The binder covered a mixed surface on the regulator of nucleoside diphosphate kinase from Alphaproteobacteria: a nonpolar patch of isoleucine, proline and methionine, bordered by charged and polar side chains on strands and loops. It was a minibinder of 73 residues.

Target sequence: MSSKRPAITVTAADHAMLSRIAAGAANTMPELAAELSHELDRARILPEGRTSIDHARVGSEIVYRDESTKRETTITLVWPQDANIEKNRISVMTPIGVALIGMAAERSIDWTTRSGDVKRLTVLEVREPAEEEAAS

Starting binder: GMSLLDQLFALERRFKASRSPGARDAIRREAADVAEEMLRRGQLEEVKAFLYDDPDSPRNFQPVVEAVIRHLR

Backbone model:
């Protein structure tokens, strides 16, 4: 599904949770689970403390451009149980979610879709998780 | 054979290869039927993996999106 990409950057807490989610999906979605596990095995893990706002994580709002259509889309990356297709809350345990997790703003990823198209997404913006906004 | 998820991706390939609006509509309906069976089998996450593999899939396969929405009500 995804082509080779630079190592993703995640917090230690997210690395642990994503690893558990990938392991739990191994029977139902083995290829996607293996892909996420592979990316996690080579991930850069951020030091304990504040996370960079430039790296997509669960809870992030992400603006990306599909370079094949030039369409810009805003999604919220969420844990699987919080997914909502009508609100563009996309599970990290989907191909788009795996492609975006841990990516920095102004970076692109290419992959061949399972239906045979080559796609490129460019992350334009990563916004803080909603919890930070609620703190005010 | 072929898993239901593989059938969805095969239908998407046929959709992309077709230029006939009628054939495309028939393919969309068939994909919705497959997705509904997947949902009955508890394969919601696989249907989502199909919809979020290609950024165009939700637009191209709105009947599948609608099937998911109905399932979650």
């Amino acid at each position: 599904m995804s082509s080779k990409r630079p190592a993703i950057t995640v917090t230690a807490a997210d690395h642990a949770m994503l690893s558990r989610i990938a392991a739990g999906a191994a029977n139902t979605m083995p290829e996607l689970a293996a892909e996420l596990s592979h990316e996690l095995d080579r991930a850069r893990i951020l030091p304990e403390g504040r996370t960079s706002i430039d790296h997509a994580r669960v809870g992030s709002e992400i603006v990306y451009r599909d370079e094949s259509t030039k369409r810009e889309t805003t999604i919220t990356l969420v844990w699987p149980q919080d997914a909502n297709i009508e609100k563009n809350r996309i599970s990290v345990m989907t191909p788009i979610g795996v492609a975006l997790i841990g990516m920095a703003a102004e970076r692109s990823i290419d992959w061949t879709t399972r239906s045979g198209d080559v796609k490129r997404l460019t992350v334009l913006e990563v916004r803080e998780p909603a919890e930070e906004e609620a703190a005010s | 054979g072929m898993s239901l998820l593989d059938q969805l991706f095969a239908l998407e390939r046929r959709f992309k290869a077709s230029r006939s609006p009628g054939a495309r509509d028939a393919i969309r309906r068939e994909a919705a039927d497959v997705a509904e069976e997947m949902l009955r089998r508890g394969q919601l996450e696989e249907v989502k993996a199909f919809l979020y593999d290609d950024p165009d899939s939700p637009r191209n396969f709105q009947p599948v999106v609608e099937a998911v929405i109905r399932h979650l009500r």

At the start, the binder's first helix lay against target Arg114 and Ser115, its third touched Met29, and its fourth rested on Ile85. The loop between those last two helices ran across target Ile96, Trp111 and Lys119. All structures and outcomes here were computed, and none was checked by experiment. Each design was made from the parent, meaning the best binder up to that point.

## Phe9Leu and Arg59Tyr

With Phe9Leu and Arg59Tyr, the binder was predicted to bind far worse. In the parent, Phe9 lay against target Arg114, and Arg59 touched target Arg71 despite their shared charge. The variant could not be placed reliably, so its contacts offered no explanation.

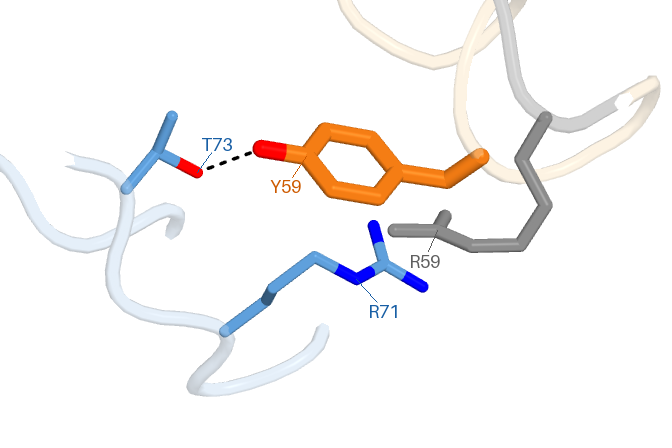
Arg59Tyr beside target Arg71 and Thr73, with the old side chain gray, the new one orange and target residues blue. The close-ups each come from a single predicted structure, whose polar contacts are dashed; the description keeps to bonds found in a majority of the models.

## Phe9Trp and Ile69Trp

Against the parent, the Phe9Trp and Ile69Trp design lost heavily on predicted affinity. Binder Ile69 had rested on target Ile85 and Glu86. Two bulky indoles may have crowded the interface, but no dependable complex emerged and neither swap was isolated.

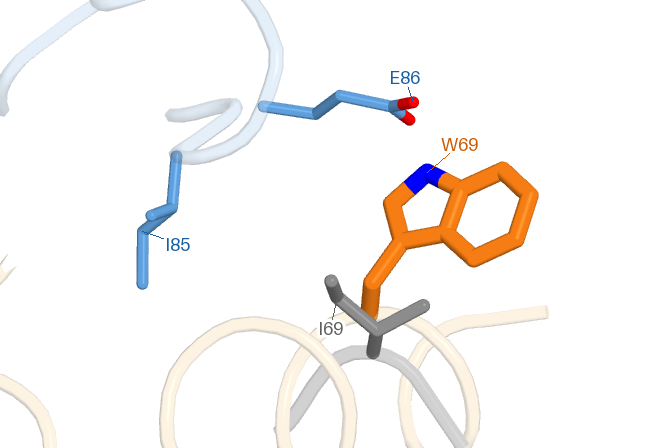
Ile69Trp beside target Ile85 and Glu86.

## Arg59Tyr

Arg59Tyr alone was predicted to bind more loosely than the parent. Removing the positive charge near target Arg71 left the binder without a convincing placement. The loss was smaller than when Phe9Leu accompanied it, suggesting that the leucine had added its own cost.

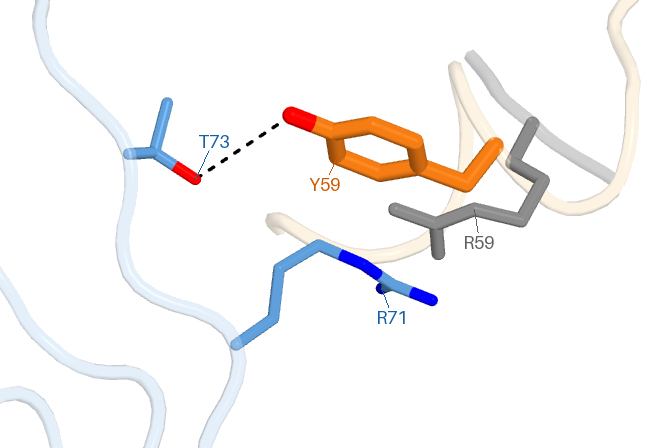
Arg59Tyr near target Arg71 and Thr73.

## Arg13Lys and Asp54Lys

For Arg13Lys with Asp54Lys, the computed verdict was strongly detrimental. Binder Arg13 had hydrogen-bonded to the backbone of target Arg114, while Asp54 formed a salt bridge with target Lys119. Reversing that charge plausibly brought repulsion, although the paired swaps and an uncertain pose left the cause open.

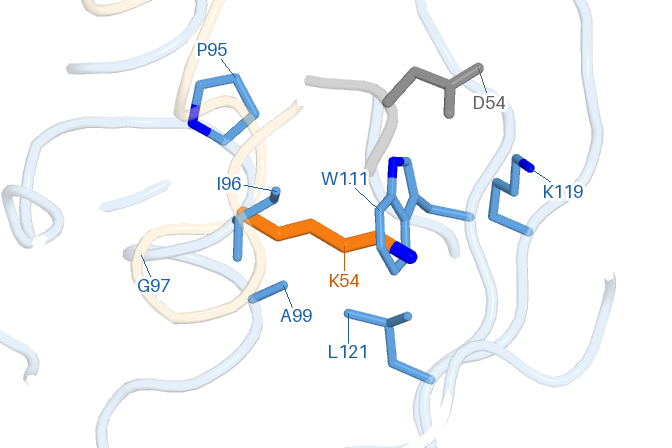
Asp54Lys, laid onto the parent's pose, near target Ile96, Trp111 and Lys119.

## Val65Met

Val65Met left the binder with worse predicted binding. The valine, on the fourth helix, had sat against target Ile85. A longer, more flexible methionine may have fitted that spot less well, but there was no trustworthy complex to inspect.

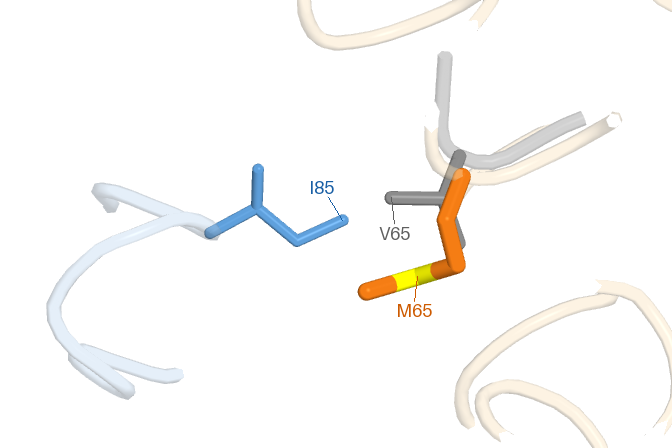
Val65Met beside target Ile85.

## Arg13Val

The Arg13Val design lost to the parent on modelled affinity, and its placement was uncertain. Valine's side chain cannot donate arginine's hydrogen bond to the target Arg114 backbone and has less reach toward Ser115, which may explain the drop.

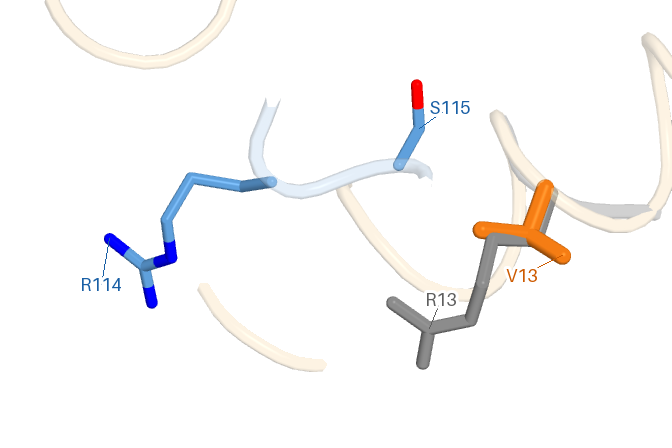
Arg13Val, laid onto the parent's pose, near target Arg114 and Ser115.

## Arg13Pro

Arg13Pro was expected to bind more loosely than the parent. No clear binding mode emerged. Proline gives up the same hydrogen bond and also tends to disrupt helices, though valine's result suggested that losing arginine was enough.

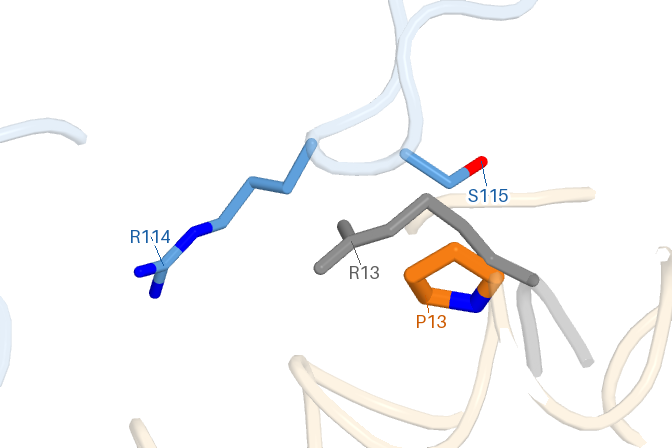
Arg13Pro beside target Arg114 and Ser115.

## Asp53Arg and Asp56Leu

Together, Asp53Arg and Asp56Leu were computed to be very damaging. Binder Asp53 had nestled among target Pro95, Thr113 and Arg114, hydrogen-bonding to the arginine's backbone, while Asp56 paired with target Lys119. Removing two acids from this basic neighbourhood probably hurt, but the variant had no reliable pose and the swaps could not be separated.

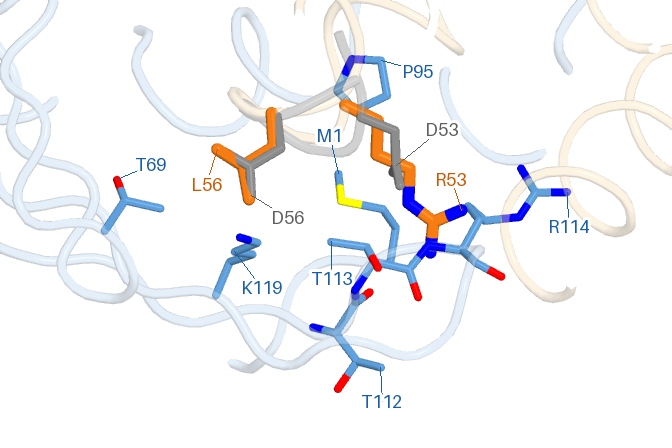
Asp53Arg and Asp56Leu, laid onto the parent's pose, near target Pro95, Thr113, Arg114 and Lys119.

## Glu12Leu

With Glu12Leu, predicted binding ended up worse. The glutamate had hydrogen-bonded to target Ser115, and leucine may have suited that polar edge poorly, though its contacts could not be established. The starting binder remained the parent.

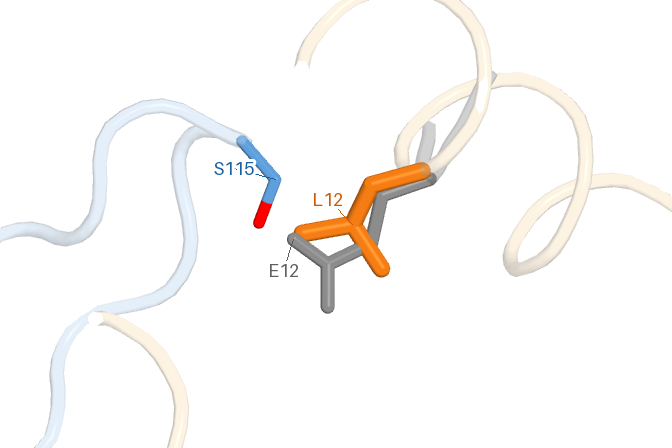
Glu12Leu beside target Ser115.

## Asp56Glu

Against the parent, Asp56Glu won on predicted affinity. The aspartate had paired with target Lys119; glutamate, one methylene longer, instead formed a salt bridge with target Arg71 and both touched and hydrogen-bonded to Thr69. It remained near the like charge of target Asp66, so the gain probably came from reaching new partners. The swap was carried forward.

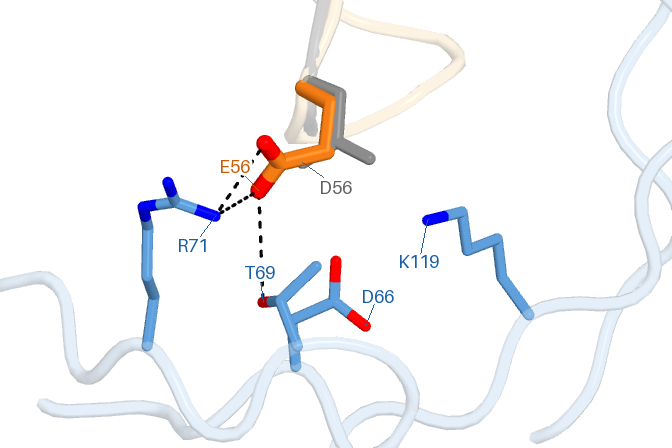
Asp56Glu among target Asp66, Thr69, Arg71 and Lys119.

## Ala49Val

Ala49Val was predicted to bind more tightly than the parent. On the binder's third helix, alanine had only grazed target Met29, Thr94 and Pro95. Valine settled against Met29 and Pro95, its two extra carbons apparently filling spare nonpolar space. This design became the parent.

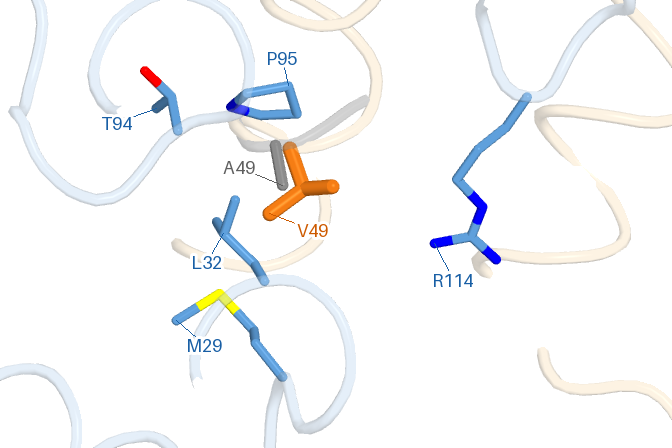
Ala49Val near target Met29, Leu32, Thr94 and Pro95.

## Glu12Lys

The computed verdict on Glu12Lys was unfavourable. Lysine still touched target Ser115 but made no hydrogen bond, and binder Arg13 lost its bond to the target Arg114 backbone. Taken with the leucine result, this suggested that glutamate helped seat the first helix, and it stayed.

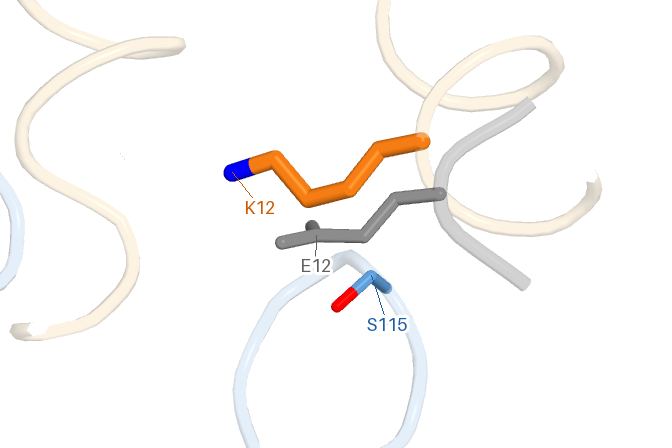
Glu12Lys beside target Ser115.

## Lys48Tyr and Tyr52Phe

With Lys48Tyr and Tyr52Phe, the binder was predicted to bind far better. Lys48 had scarcely reached the target, whereas tyrosine lay across target Ala83 and Ile85 and hydrogen-bonded to the Ile85 backbone. Binder Phe52 preserved the old contacts with target Ile85, Ile90, Thr94 and Ile96, including a backbone-to-backbone hydrogen bond with Ile96.

Elsewhere in the binder, Val68 replaced Ile69 against target Ile85, and Glu12 lost its hydrogen bond to target Ser115, so that bond seemed dispensable here. The new contacts pointed toward Tyr48, but neither swap was tested alone. Both were carried forward.

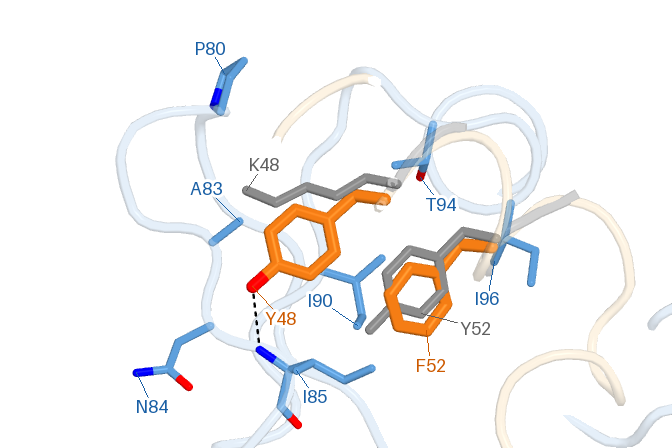
Lys48Tyr and Tyr52Phe near target Ala83, Ile85, Ile90, Thr94 and Ile96.

## Lys16Leu and Asp54Leu

The Lys16Leu and Asp54Leu design fell behind the parent in modelled affinity. Leu16 made no lasting contact, giving up a salt bridge to target Asp117 and a hydrogen bond to Ser115. Leu54 still touched target Thr113 but could not pair with Lys119, and neighbouring binder Asp53 lost its hydrogen bonds to the target. This thinning of the polar network probably explained the loss, and neither swap was kept.

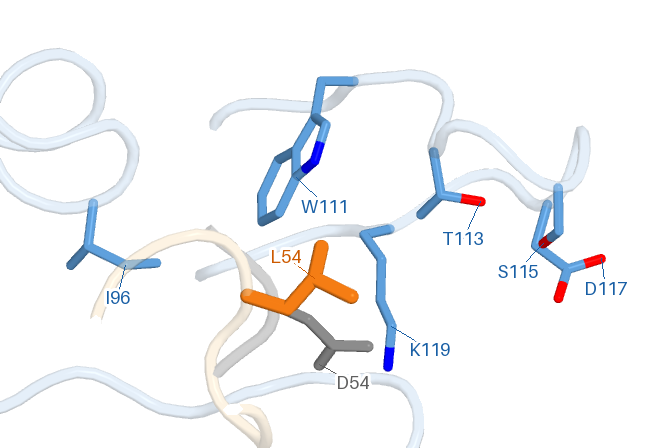
Asp54Leu near target Trp111, Thr113, Asp117 and Lys119.

## Phe52Tyr and Pro55Leu

Phe52Tyr with Pro55Leu was expected to bind more loosely than the parent. Restoring tyrosine left that position's contacts unchanged. Leu55 reached target Tyr64 but lost proline's contacts with target Lys119 and Leu121, while binder Glu56 slipped off target Thr69. Proline's rigidity may have helped shape the loop, although a cost from the tyrosine hydroxyl could not be excluded. The parent stood.

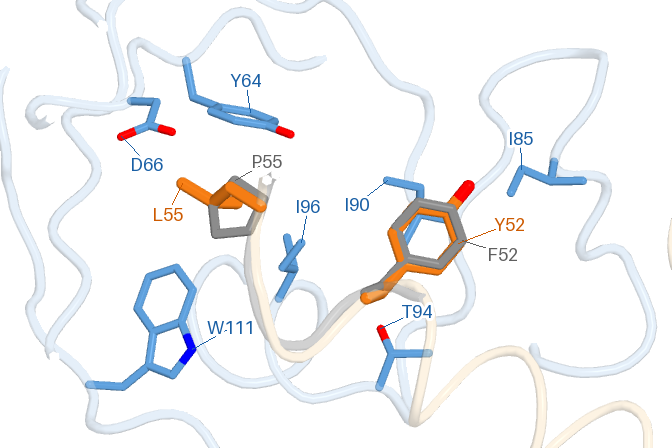
Phe52Tyr and Pro55Leu near target Tyr64, Asp66, Ile85, Ile96 and Trp111.

## Phe9Glu

Phe9Glu was computed to make little difference. Glutamate still lay against target Arg114 and added a salt bridge, but binder Arg13 lost its hydrogen bond to that residue and Asp53 lost its packing there. Gains and losses may have cancelled, and Phe9 was retained.

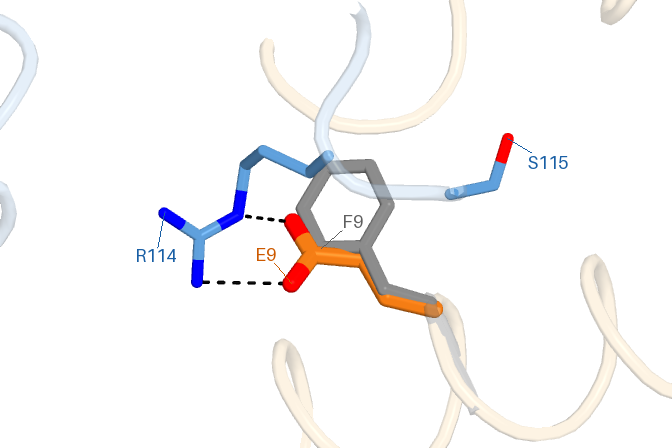
Phe9Glu beside target Arg114 and Ser115.

## The resulting binder

The best design carried Lys48Tyr, Ala49Val, Tyr52Phe and Asp56Glu. It was predicted to bind far better than the start, with a confidently modelled interface.

Final sequence: GMSLLDQLFALERRFKASRSPGARDAIRREAADVAEEMLRRGQLEEVYVFLFDDPESPRNFQPVVEAVIRHLR

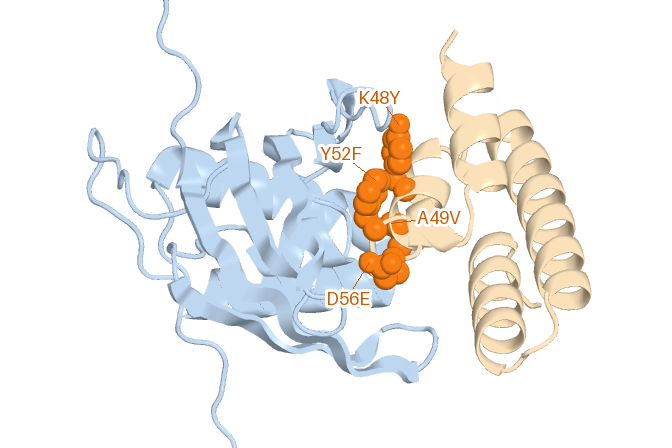
The whole final complex, with the target pale blue, the binder pale orange and side chains that differ from the start as orange spheres.

## What this target wants

The predictions favoured fuller coverage of the nonpolar patch: valine at binder position 49 against target Met29 and Pro95, and Tyr48 with Phe52, supported as a pair, around target Ile85. At position 65, valine was preferred to methionine.

In the binder's loop, they favoured glutamate at 56, long enough to reach target Thr69 and Arg71, and arginine over tyrosine at 59. Asp53, Asp54 and Pro55 looked worth keeping, although each was changed only alongside another swap. On the first helix, the preferred residues facing target Arg114, Ser115 and Asp117 were Glu12, Arg13 and, less certainly, Lys16, while position 9 accepted phenylalanine or glutamate.

The changes to avoid were charge reversals and nonpolar replacements at the binder's charged contacts, since every design containing one was predicted to bind worse.